Q: The target is the DUF4298 domain-containing protein from Moraxella: MQQKISHYQALYREWLALQADNDKLMANLHRQNAITDELSAFYFNHHGQSDWQRYYEALENGADVDLTTDGEYSVMSQDTLWDMFCDERAFYERLSKFAQNRLHDLNNK

The starting antibody Fv, numbered sequentially along each chain, is: VH: EVQLVESGGGVVQPGGSLRLSCVASGFPFEYFAMNWVRQAPGKGLEWVAFVKSSESRIYYAESVRGRFTISRDDSKNTVFLQMDSLRPEDTAIYYCAKEHPVPGPNGPVYFLKHWGQGTLVTVSS VL: QSALTQPASVSGSPGQSITISCTGTSSDIGAADGVSWYRQHPGEAPKAIIFDVTKRPSGISNRFSGSKFGNTASLTISGLQAEDEADYYCAAVTESRITLFGGGTKVTVL

The predicted pose of the binder on its target:
Amino acid sequence: MQQKISHYQALYREWLALQADNDKLMANLHRQNAITDELSAFYFNHHGQSDWQRYYEALENGADVDLTTDGEYSVMSQDTLWDMFCDERAFYERLSKFAQNRLHDLNNK
Amino acid sequence: EVQLVESGGGVVQPGGSLRLSCVASGFPFEYFAMNWVRQAPGKGLEWVAFVKSSESRIYYAESVRGRFTISRDDSKNTVFLQMDSLRPEDTAIYYCAKEHPVPGPNGPVYFLKHWGQGTLVTVSS
Amino acid sequence: QSALTQPASVSGSPGQSITISCTGTSSDIGAADGVSWYRQHPGEAPKAIIFDVTKRPSGISNRFSGSKFGNTASLTISGLQAEDEADYYCAAVTESRITLFGGGTKVTVL
């Protein structure tokens, strides 16, 4: 009796601790969405040539700009932002499938 | 002014190897994807390979996959094509070409904006 | 065999207009957002003359125009001149990032 109760109590305690991490994840996703929206406005054409494209062509023509980073790829590299947009879509597709599968399991109880 | 200069072509026997180089100038090389395109004598253009502005993604034409290796050295503004197990059908002028992306509503579209003058590779006995 | 089909040759008289077709499939020309065209004079490297179906790089005459309908892209050269005598190639980038070229069209100015 005591050993089983103690085991299930420890599992519940761990479940609660993981729940707090999941709340942080949701906050991080909200912040990433806001960042993506701002980068999307920079990269994609809304009323003509995007700022990204104009700057990229200026670099091609010898504009003197410091593009130093802290180790991440430059946003002015050809595919950095496009790859980020694709990665975000792929992440949400995986997350959606994960959530659907878990809800399916829970609904069969 | 964008300039691309290929070198390293020559005559080799079937099964041999060559390494082509393309030295770039007039633009910040490391932020641009680079391509190799070849043209057999009297024939049309055939895309060979490209490397993104980082070496994280590399693509090859099926006809050269497993035999050719594209790479880049951004500190030397150079893109390379290592060609192994060469065949007579690899005989061609090899052009280095700088890719240009244009952001569009469904993602970027691409074209080969700047080309080198090419280097000749001849594979014969 | 090229993946994109172009006529082997097209000819016209000076001052006339000519059109070069480039036919693919629903998985390349039909699905691609961008089609590009390249001109190659004998002994020279190719030069981009059209990108994104209809757009011209800086320095390219407005005598060159492009269009696309379904699985076929077209290049039109108006006001044909002797220097337009060259080989012309269409190209498209597939969803798998492979570039497909047409077989090329030799343009002759009569």

A: All structures and outcomes here are model predictions rather than experimental measurements.

Q: The first mutant combines heavy P101->L and P103->V in CDR-H3. Heavy P101 rests against target W52, Y56 and Q78, and heavy P103 against target Y43, W52 and Q53. What happens?

A: Predicted binding is greatly improved, making this the current lead. Heavy L101 keeps its neighbors and gains backbone hydrogen bonds to target Q53 and Y56. Heavy V103 nestles among target Y43, F44 and W52, its backbone bonding to Q53. Replacing prolines probably frees the backbone to bond while keeping nonpolar side chains on this aromatic patch, though neither mutation can be credited alone.

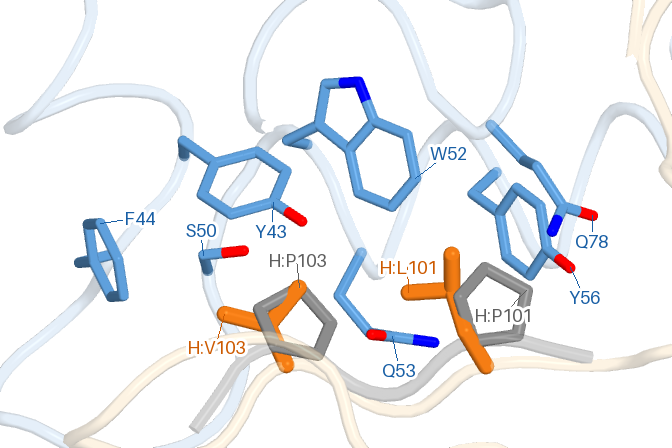
Heavy P101->L and P103->V, old side chains gray and new ones orange, with target Y43, F44, W52, Q53 and Y56 in blue. Dashes in these pictures mark polar contacts in a single prediction; some don't hold up in repeat predictions, and the text doesn't count them.

Q: What about heavy V103->Q, on that aromatic patch, with heavy P108->F, where the proline lies against target W82?

A: The pair is predicted to be very harmful. Heavy Q103 hydrogen-bonds to target S50 and the Y43 backbone but gives up the aromatic packing, while heavy F108 still meets target W82. Polar bonds may be poor compensation for the lost nonpolar contact.

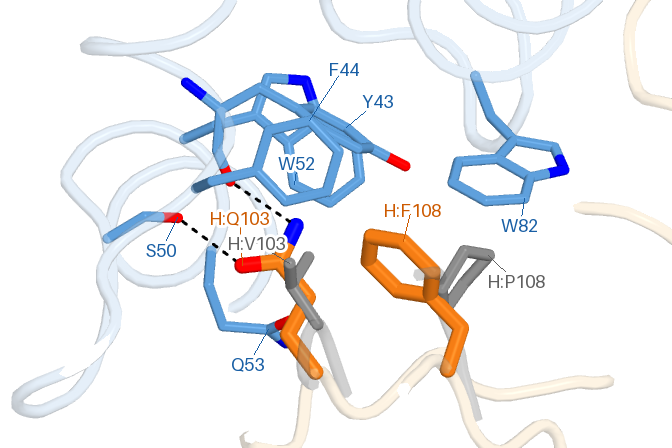
Heavy V103->Q and P108->F with target Y43, F44, S50, W52 and W82.

Q: In CDR-H1, heavy Y31 contacts target L67, S74 and S77, heavy A33 contacts target Q78, and both bond to Q78 through their backbones. How do Y31->I and A33->G fare?

A: Predicted binding is improved, and both join the current lead. The bonds to target Q78 survive, and heavy I31 now sits against target L59, M76 and S77. Isoleucine plausibly suits the nonpolar leucine and methionine, although the glycine may also contribute.

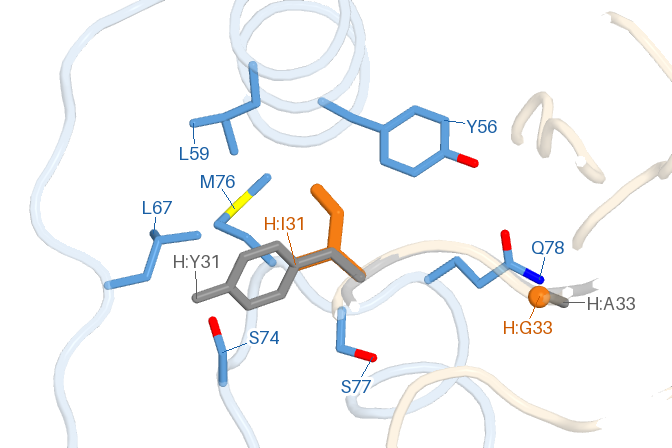
Heavy Y31->I and A33->G with target L59, L67, M76, S77 and Q78.

Q: Next come heavy V103->Y and G107->N. The valine lies among target Y43, F44 and W52, while the glycine only grazes target F44 and W82.

A: Predicted binding is sharply reduced. Heavy Y103 loses the aromatic contacts and the backbone bond to target Q53, and heavy N107 merely brushes target W82. Tyrosine may be too bulky here, or the loop may need glycine's flexibility.

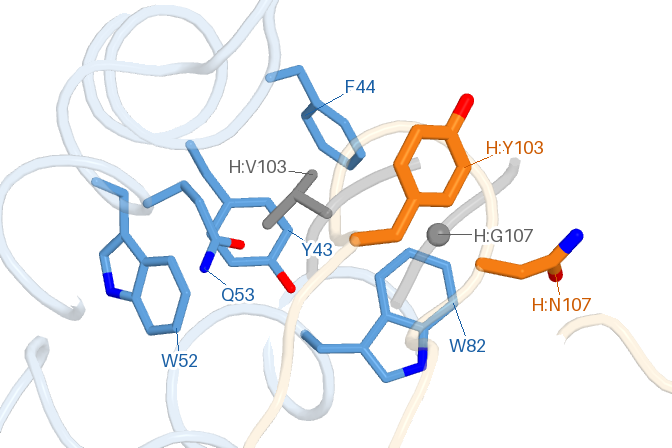
Heavy V103->Y and G107->N with target Y43, F44, W52, Q53 and W82.

Q: And heavy I31->T, F32->S and P108->K? The isoleucine touches target L59, M76 and S77, the phenylalanine target Y56 and E60, and the proline target W82.

A: Together they are predicted to be harmful. Heavy T31 loses target L59, heavy S32 hardly reaches Y56, and heavy K108 stays on W82. Reduced nonpolar coverage by CDR-H1 is a likely cause, though the lysine could share the blame.

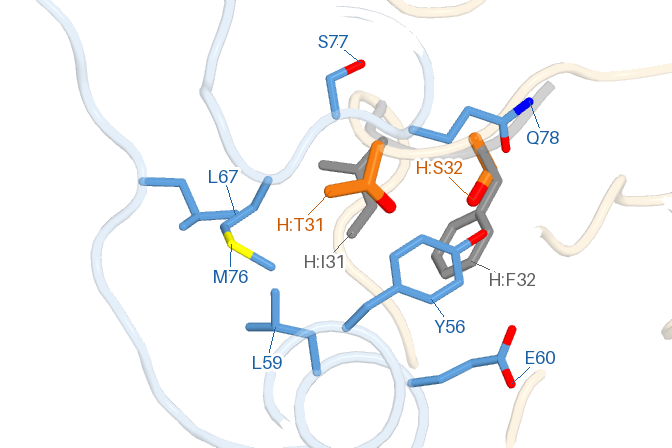
Heavy I31->T and F32->S with target Y56, L59, E60, M76 and S77.

Q: Heavy L101 lies on target W52, Y56 and Q78, and heavy N106 skims target W82. What do L101->V and N106->Y do?

A: Predicted binding is essentially unchanged, so the current lead stays. Heavy V101 reproduces leucine's packing and backbone bonds, and heavy Y106 remains peripheral. A smaller branched side chain seems sufficient at heavy 101.

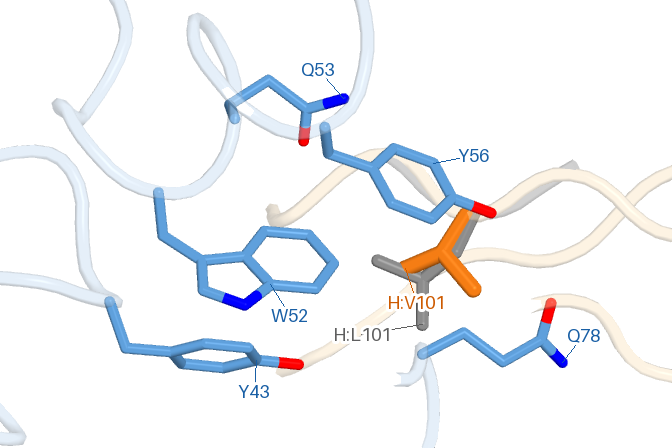
Heavy L101->V with target W52, Q53, Y56 and Q78.

Q: Suppose heavy I31->V, beside target L59, M76 and S77, is paired with heavy S53->A in CDR-H2, where the serine hydrogen-bonds to target S77.

A: This is predicted to be harmless, without gain. Heavy V31 trades target L59 for Y56, and heavy A53 loses the S77 bond but bonds to target D79 through its backbone. The exchanges may roughly balance.

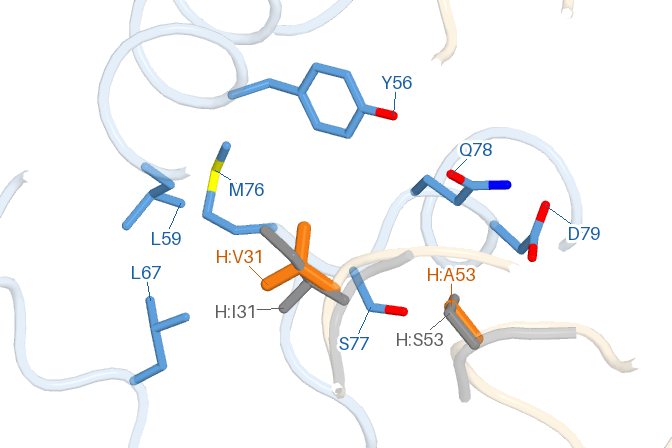
Heavy I31->V and S53->A with target Y56, L59, M76, S77 and D79.

Q: What follows from heavy F27->I and P108->T? The phenylalanine has only glancing contact with target E60, and the proline rests on target W82.

A: Predicted binding is greatly reduced, and the antibody adopts a different pose. Heavy I27 now meets target W82, while heavy T108 has no consistent contact. Either original residue may help shape its loop, but the contacts do not reveal the cause.

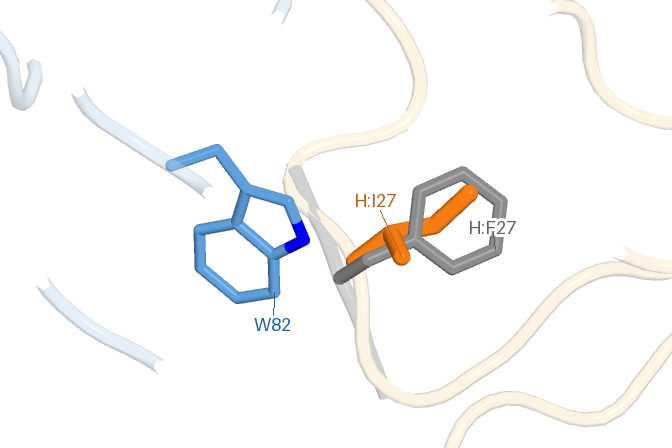
Heavy F27->I with target W82, the old binder overlaid on the new pose.

Q: Heavy L101->V returns, on target W52, Y56 and Q78, now with heavy S54->G, whose serine touches target Y73. What is the result?

A: Predicted binding remains about unchanged. Heavy V101 again preserves the contacts. Heavy G54 largely lets go of target Y73, but heavy S56 picks it up, perhaps compensating.

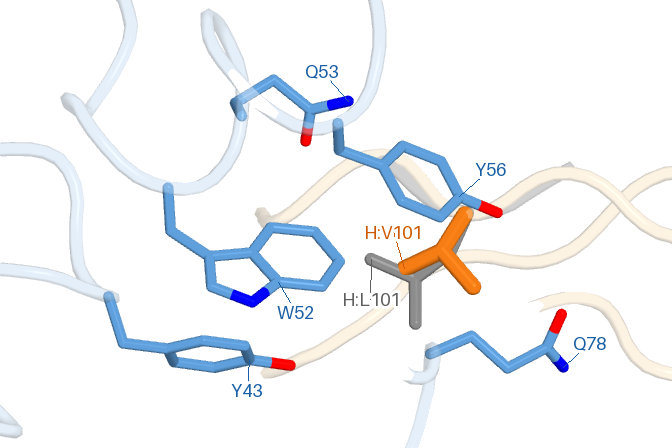
Heavy L101->V with target W52, Q53, Y56 and Q78.

Q: Now heavy S54->G, beside target Y73, comes with heavy H100->S and L101->P. The histidine contacts target Y56 and hydrogen-bonds to E57 and E60, while the leucine's backbone bonds to target Q53 and Y56.

A: The combination is predicted to be harmful. Heavy G54 loosens from target Y73, and heavy S100 keeps only the E60 bond. Heavy P101 retains the packing but loses the bond to target Y56. Proline, lacking a backbone NH, is a plausible culprit, though it is not isolated.

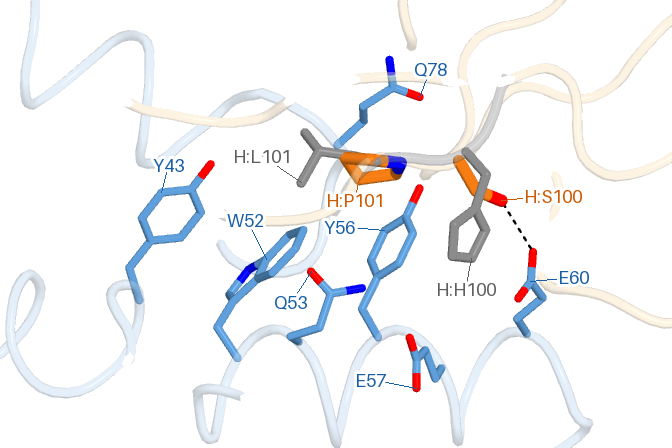
Heavy H100->S and L101->P with target W52, Q53, Y56, E57 and E60.

Q: How about heavy H100->S, at target Y56, E57 and E60, with heavy P28->T and R57->K? The proline touches target L59, and the arginine has no lasting target contact.

A: Predicted binding is improved, and all three enter the current lead. Heavy T28 still touches target L59 and adds a backbone-to-backbone hydrogen bond with it, probably through the NH that proline lacks. Heavy S100 bonds to target E60, and heavy K57 makes no steady contact. Credit cannot be divided, but serine's presence here strengthens the suspicion of proline in the previous mutant.

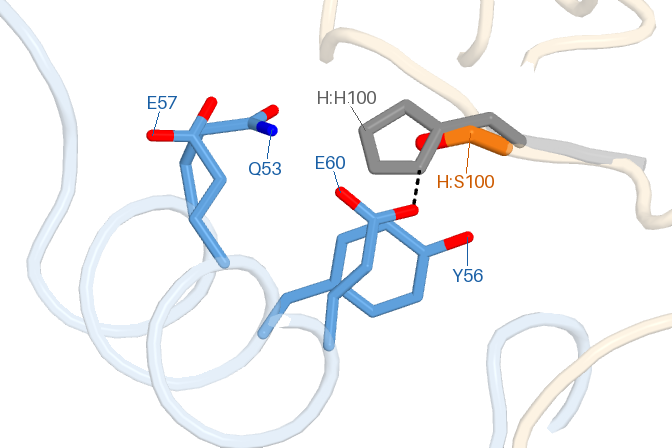
Heavy H100->S with target Y56, E57 and E60.

Q: Heavy S53 now hydrogen-bonds to the target Q78 backbone, and heavy Y110 lightly brushes target Q78, D79 and W82. What do S53->A and Y110->R bring?

A: They leave predicted binding about unchanged. Heavy A53 loses its bond, while heavy R110 forms a salt bridge with target D79. These may cancel, or neither may matter much.

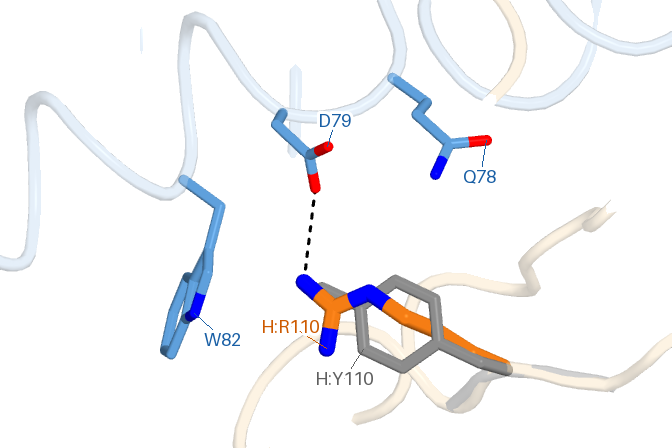
Heavy Y110->R with target Q78, D79 and W82.

Q: Consider heavy E30->S and S54->G. The glutamate grazes target S77, and the serine now contacts target Y73 and T80, with a backbone bond to Y73.

A: Both together are predicted to be harmless, with no benefit. Heavy S30 stays marginal, and heavy G54 retains only faint contact with target Y73, suggesting that the lost contacts count for little.

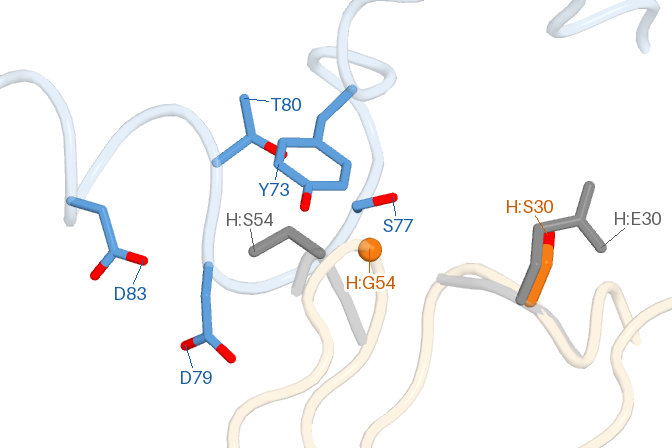
Heavy E30->S and S54->G with target Y73, S77 and T80.

Q: What if heavy S54->G, at target Y73 and T80, accompanies heavy Y110->R, at the fringe of target Q78, D79 and W82?

A: Again, predicted binding is effectively unchanged. Heavy R110 bridges to target D79, heavy S56 takes over at target Y73, and heavy E55 no longer sits near the like-charged target D83. The seemingly better charge pairing earns nothing, perhaps because water competes for these groups.

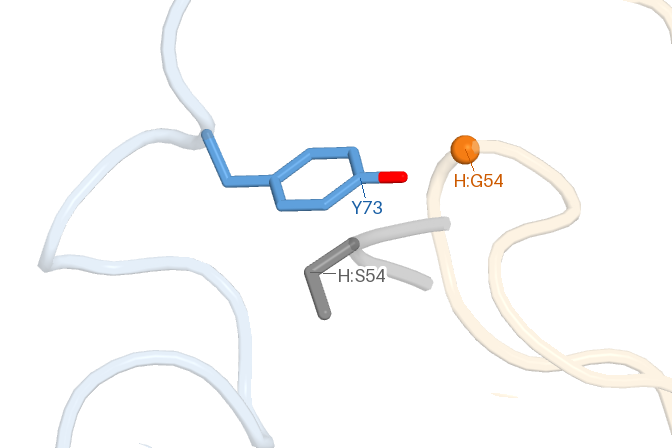
Heavy S54->G with target Y73, the old binder overlaid on the new pose.

Q: And heavy I31->V, S53->A and S54->G together? The isoleucine touches target Y56, L59, M76 and S77, and the serines bond to target Q78 and Y73, respectively.

A: The trio is predicted to be harmless but no better. Heavy V31 loses target L59 yet keeps its backbone bond to Q78. Both serine positions lose their bonds, which therefore appear dispensable.

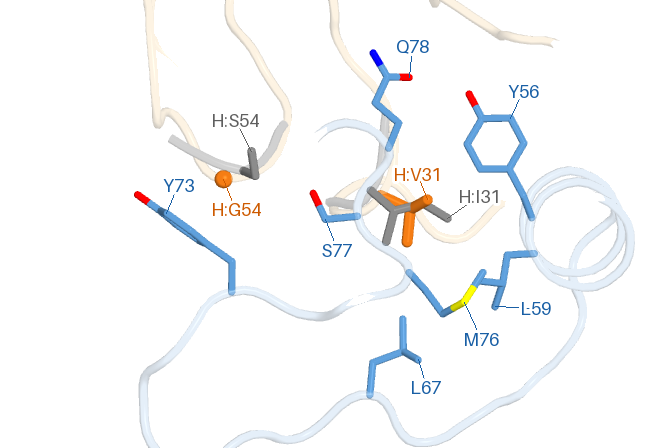
Heavy I31->V and S54->G with target Y56, L59, Y73, M76 and Q78.

Q: Which design comes out best?

A: The current lead, carrying heavy P28->T, Y31->I, A33->G, R57->K, H100->S, P101->L and P103->V. Its modelled interface is confident, and predicted binding is greatly improved over the start: VH: EVQLVESGGGVVQPGGSLRLSCVASGFTFEIFGMNWVRQAPGKGLEWVAFVKSSESKIYYAESVRGRFTISRDDSKNTVFLQMDSLRPEDTAIYYCAKESLVVGPNGPVYFLKHWGQGTLVTVSS VL: QSALTQPASVSGSPGQSITISCTGTSSDIGAADGVSWYRQHPGEAPKAIIFDVTKRPSGISNRFSGSKFGNTASLTISGLQAEDEADYYCAAVTESRITLFGGGTKVTVL

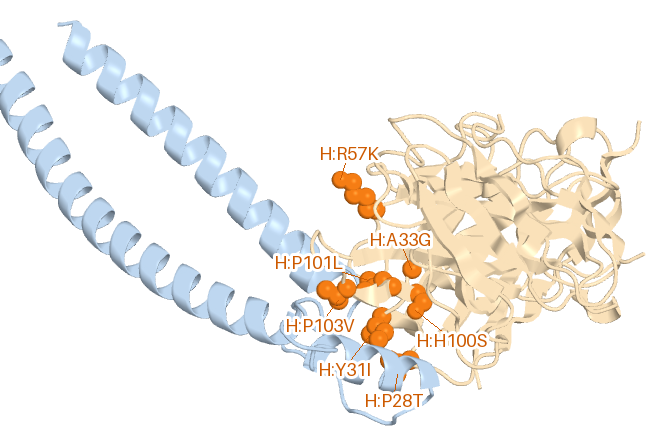
The final complex, target pale blue and binder pale orange, with side chains that differ from the start as orange spheres.

Q: What does this target want from a binder?

A: The predictions favor modest, branched nonpolar side chains: leucine or valine at heavy 101 against target W52 and Y56, valine at heavy 103 among target Y43, F44 and W52, and isoleucine or valine at heavy 31 by target M76. They also favor backbone hydrogen bonds from heavy 28, 31, 33, 101 and 103 to target L59, Q78, Y56 and Q53.

Acidic target residues meet basic partners in the best model: E60 pairs with heavy K98 and K113, D83 with heavy K52, and D79 with light R97. An added arginine at heavy 110 shows no predicted gain, and heavy 53 and 54 tolerate trimming.

With the caveat that mutations come in groups, the predictions favor keeping heavy F27, F32, G107 and P108, and avoiding proline at heavy 28 and 101, glutamine or tyrosine at heavy 103, and small polar residues at heavy 31 and 32.